# Editing a minibinder against an SRPBCC domain protein

The target was a ligand-binding SRPBCC domain-containing protein from Burkholderiales, and the sequence used may represent just one domain of it. The site lay mostly on its strands and nearby loops, where aromatic and aliphatic side chains were accompanied by several arginines.

Target sequence: MQEEFTIDSTLNVSPSTLWASTFMNSVNWELWPLVRMTAPLAWRDYPPERWESGRLLFRSWVLLLGVLPVDLHSFRLKHIDAGEGFQENSSSWLNREWNHERKLLPAAGGCRVIDHISVVGRVPLLTALLMPVYRLVFRHRHARLRRKYGQVSN

The starting design, a 90-residue minibinder: DEEDEELKKFFKKLGIDFGEELFKYFKISYTLFSALAGELPTEEEIKQDAFQFVEGIGNIELTDEQKEEFSRLIKKDIKKILKKIKKILS

The two are predicted to dock like this:
């Protein structure tokens, strides 16, 4: 019923610098070229700290290879810890629940980014097939982050 | 048919290749997946989702004038989508 995974990386960038990125610009950079998620202009220009938790923020088209719509994601935030991370509690056409927590933890010389994803799909067999794809997308997102900021070894 | 030609011209002016075909896909998928999710959108919500769809596939920002033009072109489609979702959910 509920399926989950965690991906983490330690990056050569401070937590505050990483937090300062725009919500949708950073997400789409991480996703490129696999997926693009749309956002209204208002949400690209405003910092996440001003967003309300507990209610629908906006709906986002999930575009495979930037062109083919495969889901419509209704963004909701459960909690925002400015500078430390967020907890997303969303729904979509494919998923009854999409829970995504990103934590930004200080680490020697940088920031440990931990993404935890928990999914309750609407169609269990389809969800089981999609879970490896979601994990691959997040592994890709982390590979993009490591390319941009560098990986901290030690 | 005539609405299809006007919509095709609209997408051509925006520089969106295959825009009409992708919008046909939008209508079918929106109806099916909204009903699957058990969600009954308002006409305004469908309209806003359609704007974002066009902005997404075109990687553009629609002006207020372009939104008004598109709204007139798809008014019947929005009503049909909502009617079909209501029927499926009833």

At the outset, the binder's second helix laid Tyr25, Phe26, Tyr30 and Phe33 across a hydrophobic surface made of target Trp61, Leu68, Pro69, Trp93 and Leu94. From its third helix, Phe53 met target Trp61 and Pro69, while Asp49 paired with target Arg59.

A script chose the edits, applying each step to the best design so far, called the template here. Every structure and binding outcome below came from computation, and nothing was measured.

Step 1. The paired edits p.Asp49Glu and p.Phe53Trp, both in the binder's third helix, were expected to hurt badly. Asp49 had formed a salt bridge with target Arg59 and a backbone hydrogen bond with target Trp61, and Phe53 had rested against target Trp61 and Pro69. The edited binder could not be placed on the target with any confidence. A longer acid and a larger ring may have disrupted a close fit, although their effects could not be separated. The starting design remained the template.

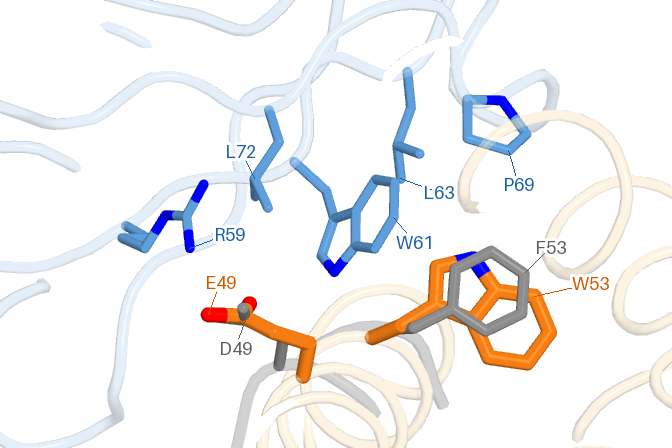
The edits p.Asp49Glu and p.Phe53Trp, with old side chains in gray, new ones in orange, and target Arg59, Trp61, Leu63, Pro69 and Leu72 in blue. Here and below, any dashes link polar atoms that lie close in one sampled model; the text goes by what most predictions agree on, which may be fewer bonds.

Step 2. In the binder's second helix, p.Ser29Ala was expected to help. Serine had only grazed target Trp93 and alanine did the same, so the contacts did not explain the gain. Alanine favors helices and has no hydroxyl in need of a partner, which may have suited these hydrophobic surroundings. The edit was carried forward.

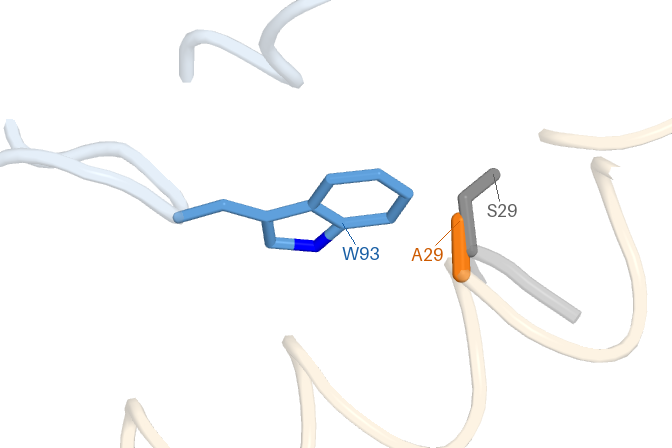
The binder edit p.Ser29Ala beside target Trp93.

Step 3. Combining p.Tyr30Trp with p.Ser34Pro in the second helix was expected to hurt. Like the tyrosine before it, binder Trp30 lay against target Trp61 and Trp93, and Pro34 leaned on target Trp93, which serine had hardly reached. Packing appeared elsewhere, including binder Phe33 against target Val70, but binder Tyr25 lost its hydrogen bond to the backbone of target Pro69. Proline lacks the amide hydrogen that helices rely on, making it a plausible but unproven cause. Neither edit was kept.

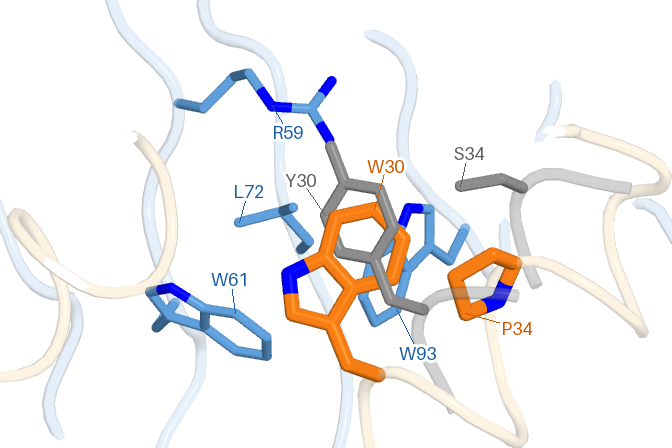
The edits p.Tyr30Trp and p.Ser34Pro with target Arg59, Trp61, Leu72 and Trp93.

Step 4. The edit p.Ile88Lys, in the binder's fourth helix, was expected to help a great deal. Neither side chain stayed in contact with the target. Elsewhere, binder Ile57 settled against target Pro69 and binder Asn59 gained a hydrogen bond to target Arg36, while binder Ala37 lost a backbone hydrogen bond to target Arg122. Lysine might have suited the end of the helix better and acted through the binder's fold, but no direct contact accounted for so large an effect. Lys88 joined Ala29 in the template.

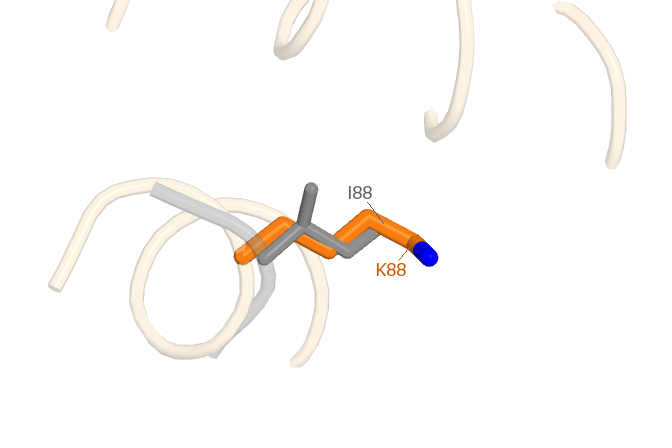
The edit p.Ile88Lys, with no target residue near enough to be drawn.

Step 5. Back in the second helix, p.Ala29Phe was expected to hurt severely. In this template the alanine sat against target Trp93, whereas phenylalanine also reached target Trp61, Pro69, Val70 and Asp71. Despite some other gains, binder Asp49 lost its packing against target Arg59, binder Ile57 left target Pro69, and binder Glu61 lost a salt bridge to target Arg44. The ring may have acted as a wedge, touching more of the target while displacing the third helix. The template kept alanine.

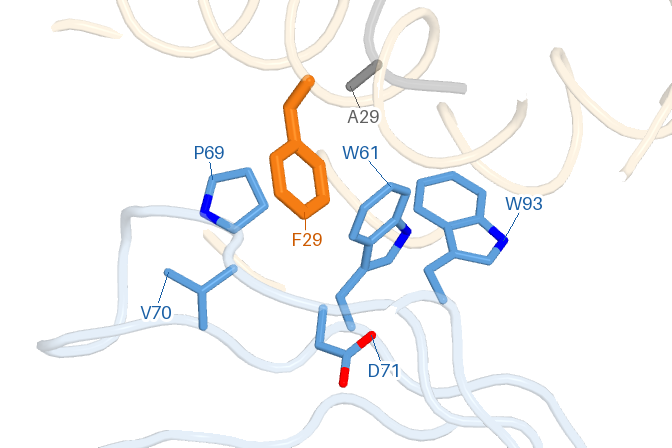
The edit p.Ala29Phe among target Trp61, Pro69, Val70, Asp71 and Trp93.

Step 6. The third-helix edit p.Gln52His was expected to hurt. Glutamine had hydrogen bonded to target Thr38 and the backbone of target Arg59, and had lain against target Pro40. Histidine gave all of this up and merely brushed target Trp61. Its rigid ring probably could not place polar atoms where the flexible amide had. A salt bridge gained between binder Glu39 and target Arg59 did not make up the difference, and the edit was dropped.

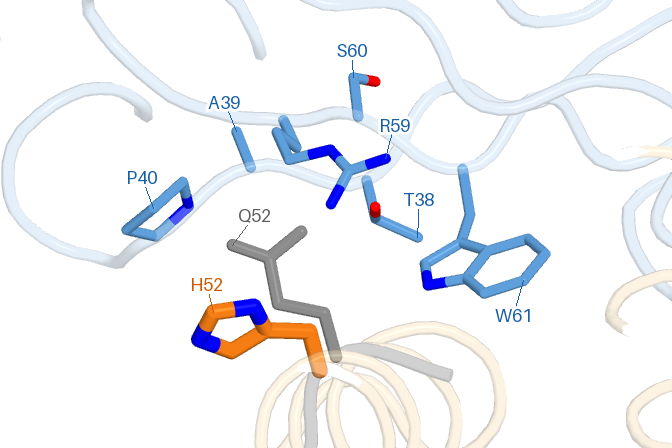
The edit p.Gln52His with target residues including Thr38, Pro40, Arg59 and Trp61.

Step 7. Little change was expected from p.Asn59Asp, in the loop after the binder's third helix. The asparagine's hydrogen bond to target Arg36 became a salt bridge, and packing against that arginine persisted. Charged groups must shed water to pair up, which may have cancelled the added attraction. Asn59 stayed in the template.

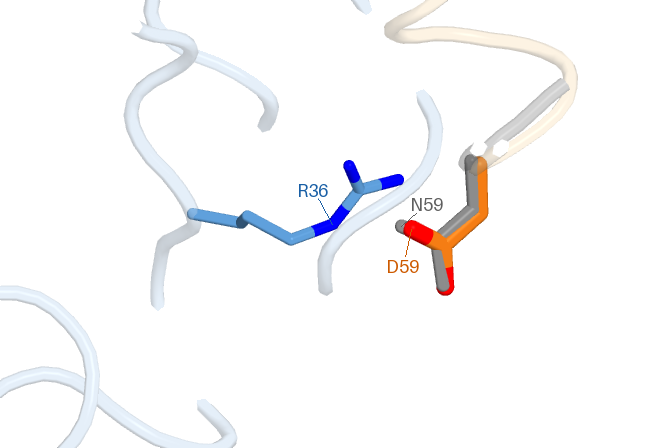
The edit p.Asn59Asp next to target Arg36.

Step 8. With p.Ile57Trp in the third helix came a change expected to hurt greatly. Isoleucine had rested on target Pro69. Tryptophan instead lay against target Leu63 and Val67, with hydrogen bonds from its own backbone to target Arg36 and from the residue to the backbone of target Val67. Meanwhile, binder Gln52 lost its hydrogen bonds to target Thr38 and the backbone of target Arg59. Making room for the indole seemed to cost more than its new contacts returned, and isoleucine was retained.

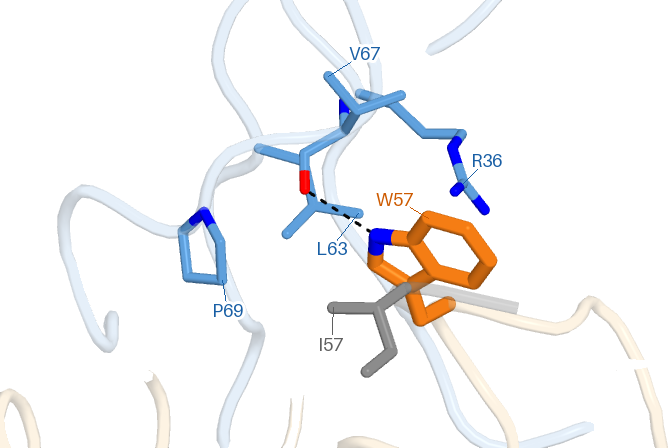
The edit p.Ile57Trp with target Arg36, Leu63, Val67 and Pro69.

Step 9. The second-helix edit p.Ala29Val was expected to hurt. Although larger, valine only skimmed target Trp93, where alanine had packed. Binder Tyr25 gained contact with target Leu68, but binder Ile57 came away from target Pro69 and binder Asn59 lost its hydrogen bond to target Arg36. Valine branches close to the backbone and is less comfortable in a helix, so even this modest bulk may have disturbed the fit. The template was unchanged.

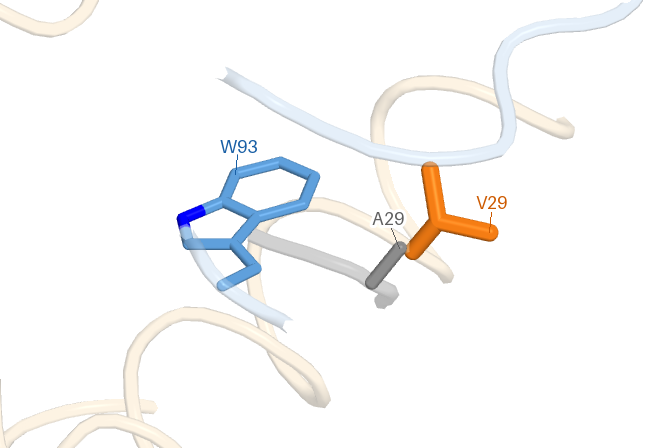
The edit p.Ala29Val beside target Trp93.

Step 10. Together, p.Asp4Val in the first helix and p.Ala37Pro in the loop after the second were expected to help. Binder position 4 had no lasting target contact before or after. Pro37 kept alanine's contact with target Arg122 and added target Trp93. The whole binder also shifted, bringing its Leu22, Tyr25 and Ala29 against target Val67, Leu68 and Pro69, respectively. In exchange, binder Ala29 left target Trp93, and binder Tyr25 lost its hydrogen bond to the backbone of target Pro69. Proline can stiffen a loop and sits well against aromatic rings, a plausible explanation, though neither edit was tested alone. Both entered the template.

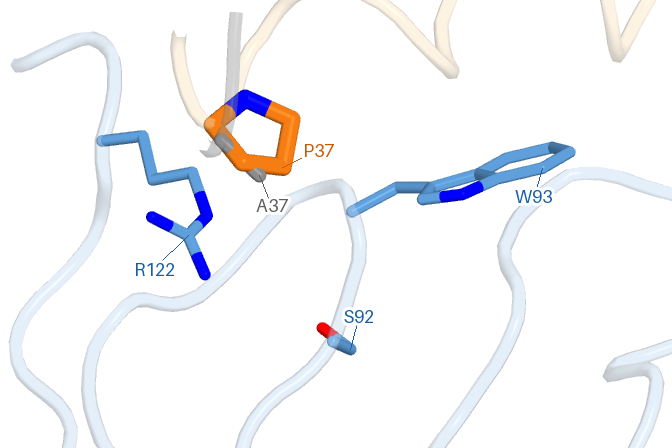
The edit p.Ala37Pro with target Ser92, Trp93 and Arg122.

Step 11. Repeated on the new template, p.Asn59Asp was expected neither to help nor to hurt. This binder loop residue now faced target Arg44, and a salt bridge replaced the asparagine's hydrogen bond and packing. With either arginine as partner, a neutral amide apparently served as well as a negative charge. The edit was not adopted.

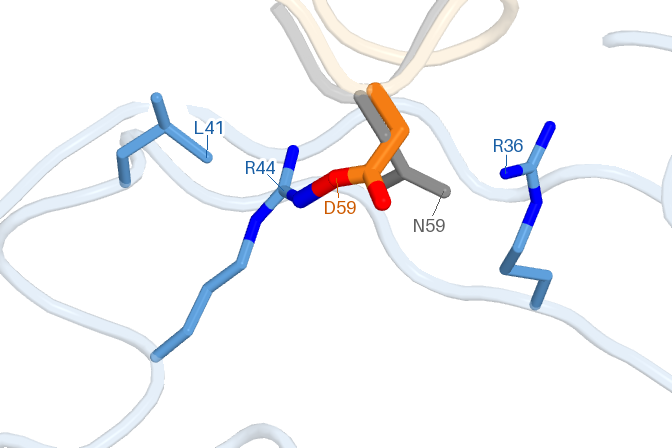
The edit p.Asn59Asp with target Arg36, Leu41 and Arg44.

Step 12. In the third helix, p.Ile57Met was expected to make little difference. Since the shift, isoleucine had made only glancing contact with target Arg36 and Leu63, and methionine just brushed Arg36. A flexible side chain of similar size probably had little to gain or disturb here. The template kept Ile57.

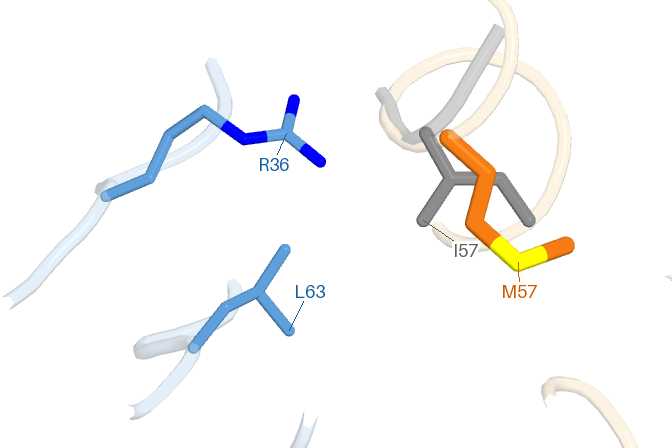
The edit p.Ile57Met near target Arg36 and Leu63.

Step 13. The second-helix edit p.Ala29Leu was expected to hurt badly. Leucine preserved alanine's contact with target Pro69 and extended to target Val70 and Trp93. However, binder Phe33 lost Val70, binder Leu36 lost Trp93, and binder Leu22 came off target Val67. The new side chain appeared to take over surfaces that its neighbors had already covered. Since leucine forms helices readily, size was the likelier problem, and the edit was discarded.

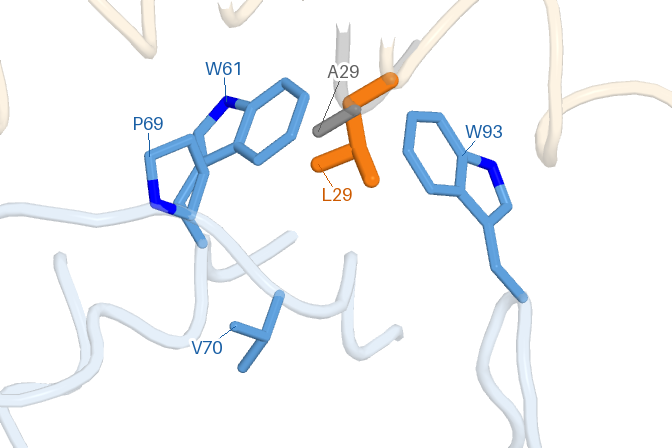
The edit p.Ala29Leu with target Pro69, Val70 and Trp93.

Step 14. Pairing p.Ala29Phe in the second helix with p.Pro37Val in the following loop was expected to hurt severely. Binder Phe29 spread beyond target Pro69 to Trp61, Val70 and Trp93, while binder Val37 kept proline's contacts with target Trp93 and Arg122. Binder Glu39 gained polar contacts, but binder Phe33 lost target Val70, and binder Ser34 and Leu36 lost target Trp93. The pattern fitted crowding at position 29, although removing the proline could also have contributed. Neither edit was carried forward.

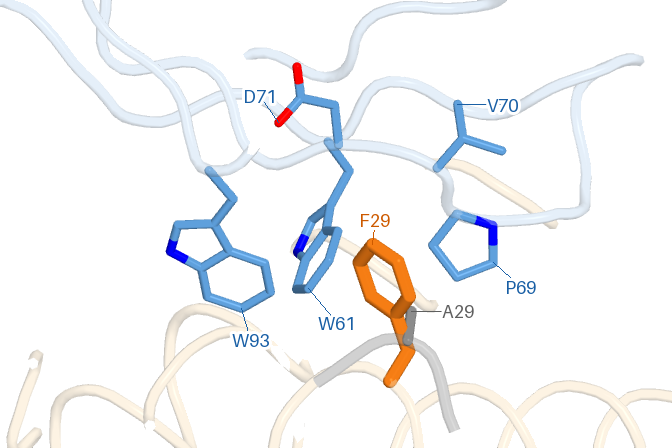
The edit p.Ala29Phe surrounded by target Trp61, Pro69, Val70, Asp71 and Trp93.

Step 15. The third-helix edit p.Phe53Tyr was expected to leave binding about the same. Tyrosine lay against target Trp61 and Pro69 just as phenylalanine had, although binder Leu22 lost contact with target Val67. The shared ring seemed to do the work, with the hydroxyl tolerated but adding nothing evident. Phe53 remained.

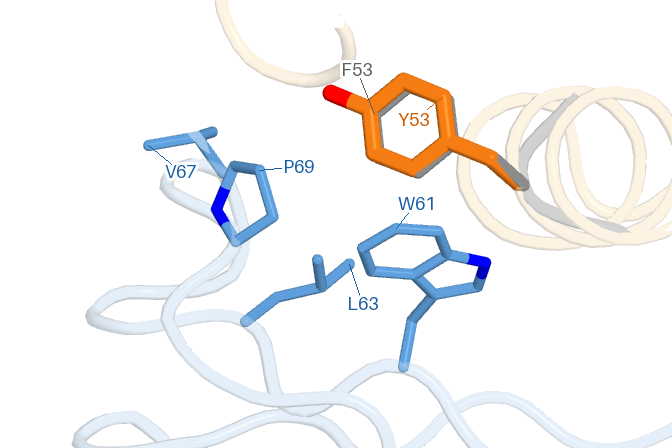
The edit p.Phe53Tyr with target Trp61, Leu63, Val67 and Pro69.

The best design overall was the template from step 10, carrying p.Asp4Val, p.Ser29Ala, p.Ala37Pro and p.Ile88Lys. Together these edits were expected to help greatly relative to the start, and the interface was predicted with confidence.

Final sequence: DEEVEELKKFFKKLGIDFGEELFKYFKIAYTLFSALPGELPTEEEIKQDAFQFVEGIGNIELTDEQKEEFSRLIKKDIKKILKKIKKKLS

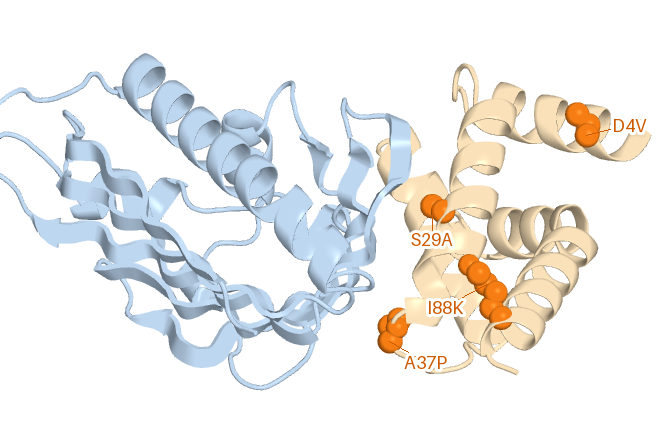
The whole final complex, with the target in pale blue, the binder in pale orange, and side chains that differ from the start as orange spheres.

For this target, the predictions favored a binder helix with a broad hydrophobic face. Binder Leu22 and Tyr25 covered target Val67, Leu68 and Pro69, binder Phe26 and Tyr30 met target Trp61, and binder Tyr30, Phe33, Ser34 and Leu36 gathered around target Trp93. Within that face, position 29 did best small and nonpolar, with alanine preferred to serine, valine, leucine and phenylalanine. Proline at loop position 37 was part of a favored pair of edits, whereas proline at helical position 34 was part of a disfavored one.

Along the binder's third helix, the favored design kept Asp49 against target Arg59, the Gly56 backbone against target Arg36, and Phe53, for which tyrosine also served, against target Trp61 and Pro69. The predictions preferred glutamine to histidine at binder position 52, and accepted isoleucine or methionine at 57 and asparagine or aspartate at loop position 59. Away from the interface, they strongly preferred lysine to isoleucine at 88.

Above all, the predictions favored avoiding extra bulk where the surfaces already met: larger side chains at binder position 29, tryptophan at 57, or glutamate at 49 combined with tryptophan at 53. Larger residues often touched more of the target themselves while the rest of the modelled interface lost contacts it already had.